# Interface edits in a minibinder against sigma-24

A glutamate set among leucines and phenylalanines marked the binding site on the target, the bacterial RNA polymerase subunit sigma-24.

Target sequence: MNILEDDIIQRLKEDDKKALTLIYNAYWKPLFLSSYNLLKNKELCEEIIQDVFIDLWNNREKIQIKISLNSYLYACTRYKVFAQFRKQKMIRVELYEDLEKRFQYATPETKIMHKELVDQINIVVNTLPKKCQKVYKLSRNNQLSHKEIAEKLNISTKTVENHIGYALKVLRGALGSMLSIELLVFLAENIK

Starting binder: MSDDDEDDELFREMMRIMRELLDSIGGDTDEIFRKLRRVVRRMSPELRRDLRIFFPLVFFLIE

Computed backbone of the complex, before any changes:
Amino acid sequence: MNILEDDIIQRLKEDDKKALTLIYNAYWKPLFLSSYNLLKNKELCEEIIQDVFIDLWNNREKIQIKISLNSYLYACTRYKVFAQFRKQKMIRVELYEDLEKRFQYATPETKIMHKELVDQINIVVNTLPKKCQKVYKLSRNNQLSHKEIAEKLNISTKTVENHIGYALKVLRGALGSMLSIELLVFLAENIK
Amino acid sequence: MSDDDEDDELFREMMRIMRELLDSIGGDTDEIFRKLRRVVRRMSPELRRDLRIFFPLVFFLIE
């Protein structure tokens, strides 16, 4: 966690509106570009960015940012874009493939956040027992069914399920702070 | 009842389960993830794709 980020978040919790202004000035443009690449609507994106910072201020006492302010603000923006897609009833089939590309590579900041998540997952997977790693990678990287993995490795499907279950249990524990951030953003936009 | 109406109900149930998950982080979350998986599997393919794109970590951790 960045010491400078800890200072500005603490100032925000102390109702220092100058802290909000500093955060806004640092992030509004990359957040706007990220949302614009997905929505292609300037006015909606401006509203989304305003709402992100209104929500940051209103929820400042409840925020526990354990990874980064950057990741938190991009997650908030991502969720508001999602809410806009549900509200607008956009044509989903043609947009899904294009949306995935736009969202994943919309800005350098968005690309960095995706890489950080992938890197953390890989670090955790590398701590698993070797047999568990092999089962996990065959399932997630090669998209083999449990039956196919069982046949390939000459083990039972129950053993495959146990390895995948253990891998997920370890991942859920290790990624708890990142999970908390994603859940907090999700609930803030959908509670009420 | 339409598929959109069922997806709306499943989305609201998912939100309730995700609040329970947030409150339980740091403890045993296995049953909460099982409940979440059951709800997600009933969703339309379109809603599942949207949620996976926008909430990648939650959906990565569902078995």

That glutamate, Glu182, formed backbone hydrogen bonds with helix 4 of the 63-residue binder. All structures were computed, and each effect on binding reflects a calculated assessment of the interface, not a measurement. Each candidate was made from, and compared with, the best design so far, called the parent. Edited residues belong to the binder, and the residues they touched belong to the target.

(1) L57V shortened a helix 4 leucine that touched Leu117, Met178 and Leu179 and formed a backbone hydrogen bond with Glu182. The candidate was predicted to bind more tightly and became the parent. Valine kept these contacts and also packed against Glu182, suggesting that a compact, branched side chain fitted better there.

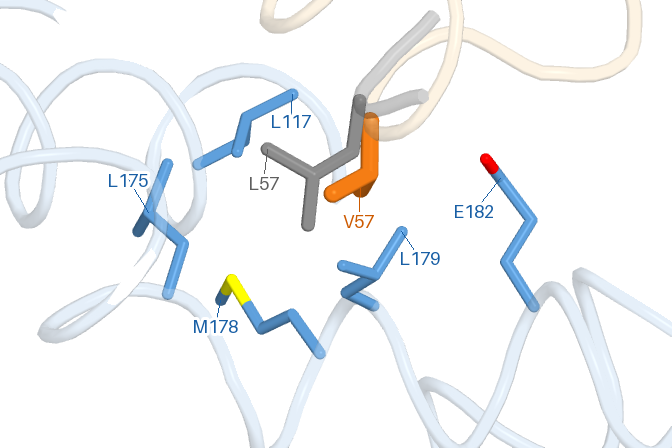
L57V near Leu117, Met178, Leu179 and Glu182, with the old side chain gray, the new one orange and target residues blue. The close-ups each come from a single predicted structure, whose polar contacts are dashed; the text counts only contacts that most of the models share.

(2) L51F enlarged a helix 3 leucine that only grazed Phe82. The edit was predicted to be harmful and was dropped. Phe51 found no stable partner, and binder Asp8 lost its salt bridge to Arg86. The ring apparently added bulk without useful packing.

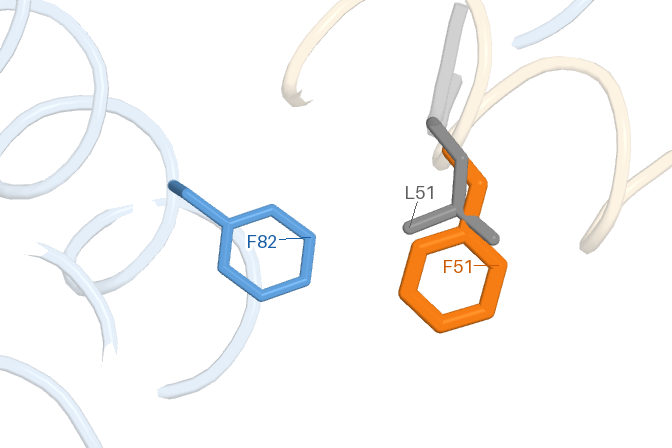
L51F beside target Phe82.

(3) T29S, F33Q and F60L were combined. In helix 2, Thr29 brushed Arg172 and Phe33 rested against it; in helix 4, Phe60 contacted Ile121, Leu171 and Leu175 and formed a backbone hydrogen bond with Arg140. The candidate scored far below the parent and was discarded. It could not be placed reliably on the target. Losing two aromatic rings may have removed important packing, but no edit was isolated.

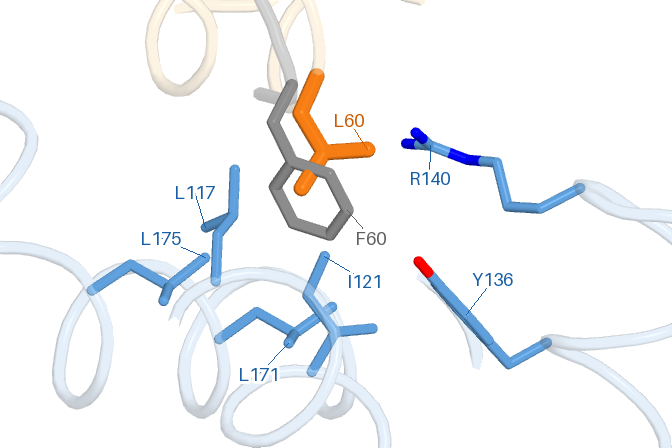
F60L with target Ile121, Arg140, Leu171 and Leu175.

(4) F54T removed a helix 3 ring that lay against Leu38, Arg78, Val81, Phe82 and Phe85. Predicted to be helpful, the edit was kept. Threonine touched Tyr79 and Phe82 and made a backbone hydrogen bond with Arg78, while binder Asp50 reached Phe85 and binder Ile53 reached Leu38. Despite its many contacts, the ring may have held its neighbours away from the target.

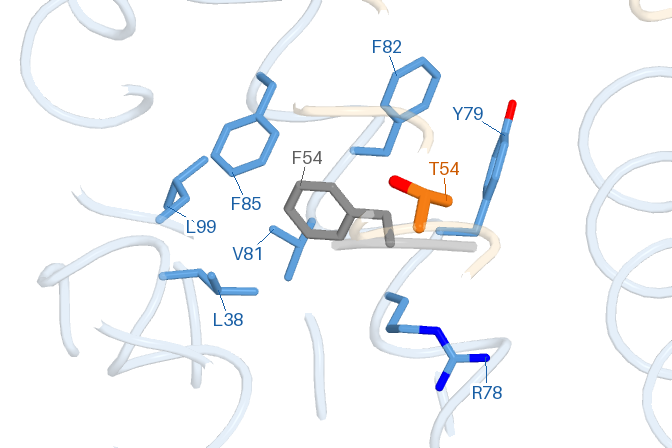
F54T among target Leu38, Arg78, Tyr79, Phe82 and Phe85.

(5) L36M changed a helix 2 residue without a stable target contact, alongside R49I and T54A in helix 3, where Arg49 touched Tyr96 and Thr54 met Arg78, Tyr79 and Phe82. The candidate scored above the parent and replaced it. Ile49 contacted Tyr96, Leu99, Glu100 and Phe103, Ala54 touched Phe82 and Phe186, and Met36 stayed off the interface. Binder Ile53 also gained Val81 and Phe82. Better hydrophobic packing along helix 3 was a plausible cause, although the individual contributions were unresolved.

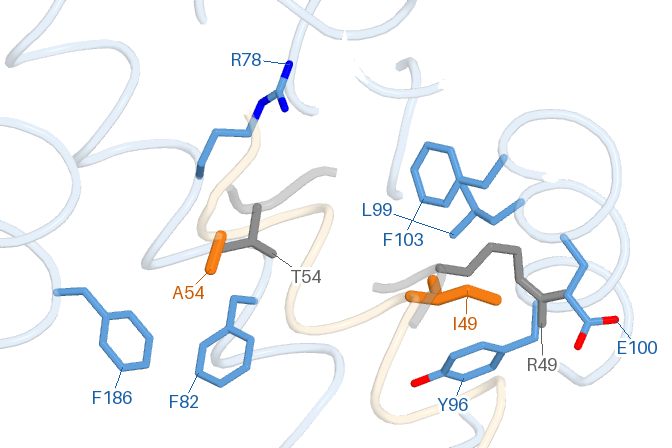
T54A and R49I with target Phe82, Tyr96, Leu99, Phe103 and Phe186.

(6) R19I in helix 1 accompanied V58L and F60Y in helix 4. Arg19 had touched Leu187; Val58 had met Leu179 and Glu182; Phe60 had contacted Met113, Ile121, Arg140, Leu171 and Leu175. Tighter binding was predicted, and all three edits were carried forward. Ile19 added Ile191, Leu58 kept the same partners, and Tyr60 hydrogen-bonded to Tyr136 while still packing on Ile121 and Leu171. Either the added nonpolar contact or the new hydroxyl could have contributed.

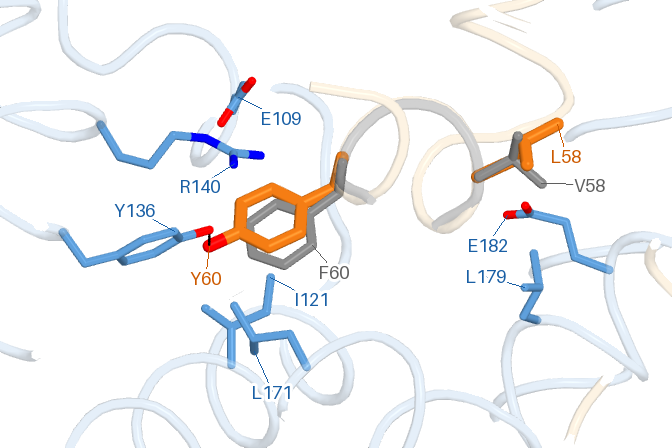
F60Y and V58L with target Ile121, Tyr136, Arg140, Leu179 and Glu182.

(7) F11Y added a hydroxyl to a helix 1 ring lying against Phe82 and Phe186. The candidate was predicted to bind more weakly, so the parent stood. Tyr11 kept both partners and hydrogen-bonded to Arg86, but binder Ile19 lost Ile191. The new bond may not have repaid the cost of drawing a hydroxyl out of water.

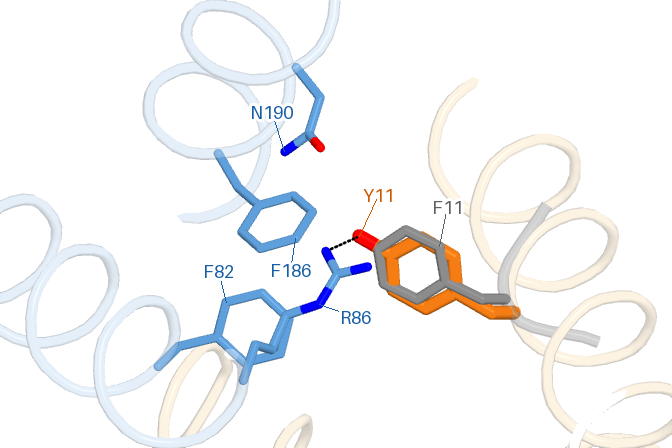
F11Y near target Phe82, Arg86, Phe186 and Asn190.

(8) M15E put a charge in helix 1, where methionine touched Asn190. This edit was predicted to be very harmful and was not kept. Glu15 lay against Phe186 instead, and binder Ile53 lost Val81 and Phe82. A carboxylate was probably poorly suited to this largely nonpolar surface.

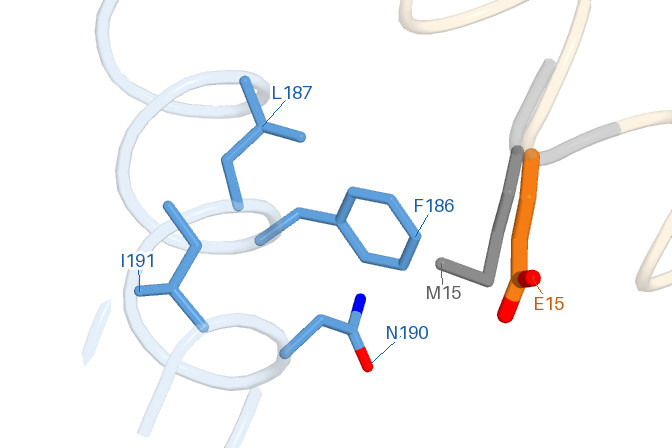
M15E beside target Phe186, Leu187, Asn190 and Ile191.

(9) L22H replaced a helix 1 leucine that contacted Ser180, Leu183 and Leu184. The candidate scored below the parent and was set aside. Histidine touched Leu183 and Leu187 but lost Ser180 and Leu184. Its polar ring likely matched the leucine-rich patch less well.

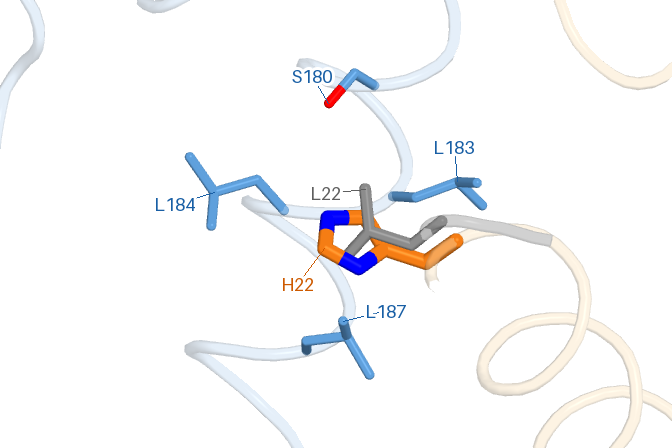
L22H with target Ser180, Leu183, Leu184 and Leu187.

(10) L61F enlarged a helix 4 residue that sat against Leu171, Arg172 and Leu175, with a backbone hydrogen bond to Arg172. Predicted binding was much weaker, and leucine was retained. The ring added Leu168, but the hydrogen bond disappeared, and binder Ile53 lost Arg78, Val81 and Phe82. The extra bulk may have shifted the whole binder.

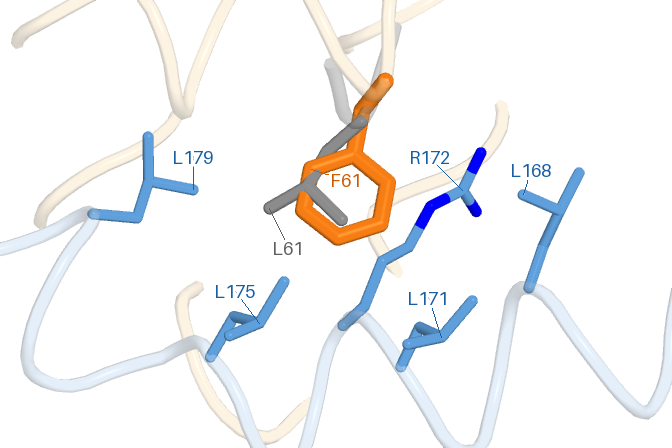
L61F among target Leu168, Leu171, Arg172 and Leu175.

(11) A54F restored the original ring where alanine touched Phe82 and Phe186. The candidate scored far below the parent, which was kept. Phe54 reached Leu38, Arg78, Val81, Phe82, Phe85 and Phe103, but binder Glu46, Leu51 and Arg52 lost contacts. Together with candidate 4, this suggested that a large residue here packed at the expense of the rest of helix 3.

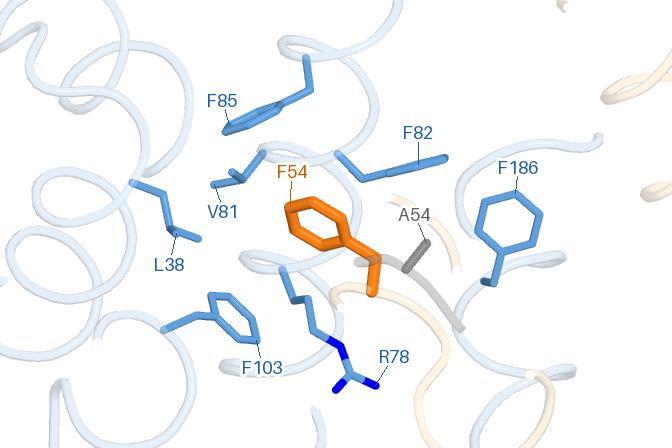
A54F with target Leu38, Arg78, Phe82, Phe85 and Phe186.

(12) F11Y was combined with I25L and L47F. Phe11 had contacted Phe82 and Phe186, loop residue Ile25 had met Gly176, Leu179 and Ser180, and Leu47 in helix 3 had grazed Arg86. The set was predicted to be harmful and was dropped. Tyr11 hydrogen-bonded to Asn190 but left Phe82, Leu25 kept only Ser180, and Phe47 packed against Phe82 and Arg86. Poorer loop packing may have contributed, as may the tyrosine, which was unfavorable alone.

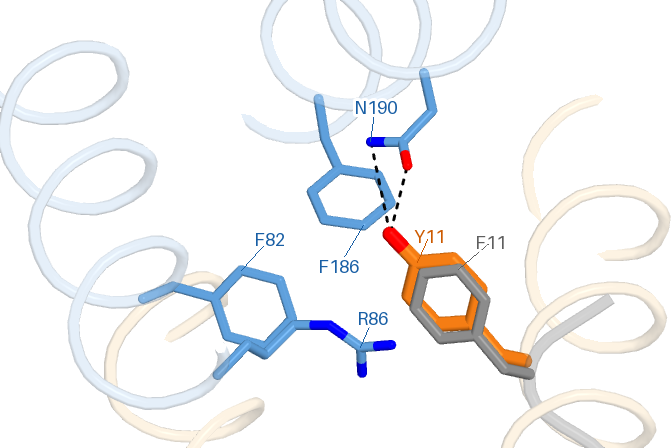
F11Y beside target Phe82, Arg86, Phe186 and Asn190.

(13) I49R, I53M and A54M altered helix 3. Ile49 had touched Tyr96, Leu99, Glu100 and Phe103; Ile53 had packed against Leu38, Val81, Phe82 and Phe85; Ala54 had met Phe82 and Phe186. The candidate was predicted to bind far more weakly and was discarded. Arg49 formed a salt bridge with Glu100 but lost Leu99 and Phe103, Met53 traded its packing partners for Phe103, and Met54 added Tyr79. Lost hydrophobic packing and crowding at position 54 were both plausible causes.

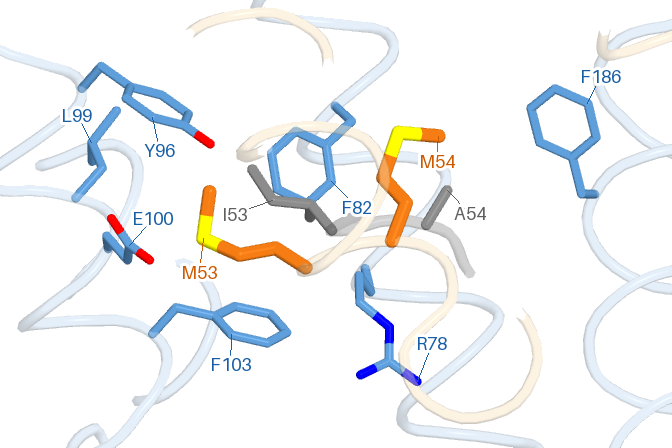
I53M and A54M near target Arg78, Phe82, Phe103 and Phe186.

(14) I49L, R52Y and L58E were made together. Ile49 had occupied the patch around Tyr96 and Leu99, Arg52 in helix 3 had touched Phe103, and Leu58 had met Leu179 and formed a backbone hydrogen bond with Glu182. The candidate scored far below the parent and was not adopted. No dependable bound arrangement emerged, so contacts could not explain the result. Repulsion between binder Glu58 and target Glu182 was one possibility.

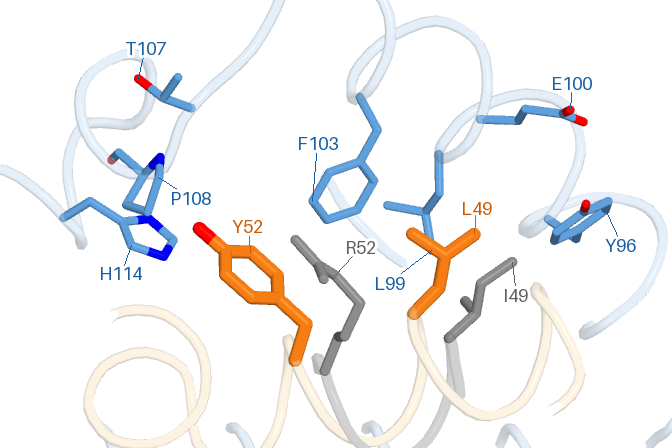
I49L and R52Y with target Tyr96, Leu99, Glu100 and Phe103.

(15) F11Y was joined by L22F and D50L. Phe11 had touched Phe82 and Phe186, and Leu22 had met Ser180, Leu183 and Leu184. Asp50 in helix 3 had contacted Phe82 and Arg86, with a salt bridge to Arg92 and a hydrogen bond to Tyr96. Weaker binding was predicted, leaving the parent unchanged. Tyr11 exchanged Phe186 for Arg86, Phe22 added Leu187, and Leu50 lay against Phe82, Phe85 and Tyr96. Losing the aspartate's polar bonds may have mattered, though F11Y could also account for the decline.

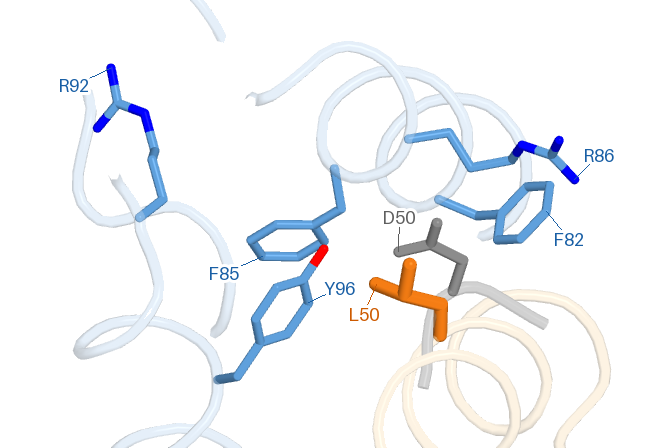
D50L among target Phe82, Phe85, Arg86, Arg92 and Tyr96.

(16) F11Y, L22F and L47F changed the ring on Phe82 and Phe186, the leucine on Ser180, Leu183 and Leu184, and the leucine brushing Arg86, respectively. The combination scored below the parent and was dropped. Tyr11 kept both partners, Phe22 added Leu187, and Phe47 reached Phe82, but binder Ile53, Ala54 and Phe55 lost contacts. The larger side chains may have displaced that segment.

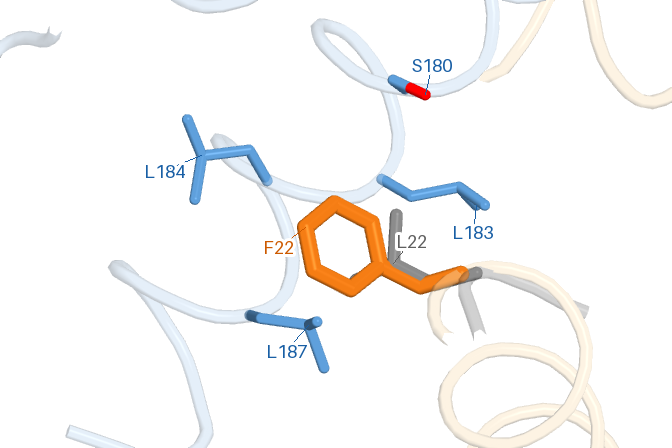
L22F beside target Ser180, Leu183, Leu184 and Leu187.

Candidate 6 was the best design overall and scored far above the start, with a confidently predicted interface. It carried R19I, L36M, R49I, F54A, L57V, V58L and F60Y.

Final binder: MSDDDEDDELFREMMRIMIELLDSIGGDTDEIFRKMRRVVRRMSPELRIDLRIAFPVLFYLIE

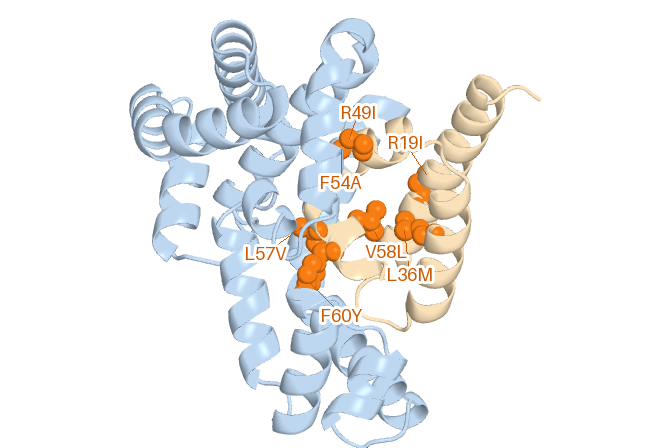
The final complex, with the target pale blue, the binder pale orange and side chains that differ from the start as orange spheres.

The predictions favored a closely fitted hydrophobic surface. In binder helix 1 and the following loop, this meant nonpolar Phe11, Met15, Ile19, Leu22 and Ile25 along the target stretch from Gly176 to Ile191. In helix 3, it meant isoleucines at 49 and 53, facing the Tyr96 and Phe82 patches, and a small residue at 54. In helix 4, it meant compact Val57, Leu58, an aromatic ring at 60 and leucine at 61. Polar contacts completed the interface: helix 4 backbone bonds with Glu182, binder Tyr60 with Tyr136, binder Asp50 with Arg92 and Tyr96, and the unedited binder Asp30 with Lys169 and Arg172.

Single edits supported the preferences at 11, 15, 22, 54, 57 and 61, whereas the others were less certain. The predictions favored avoiding phenylalanine at 51, 54 and 61, added polarity at 11, 15 and 22, and possibly negative charge beside target Glu182. A side chain that let its neighbours pack often fared better than one that gathered more contacts of its own.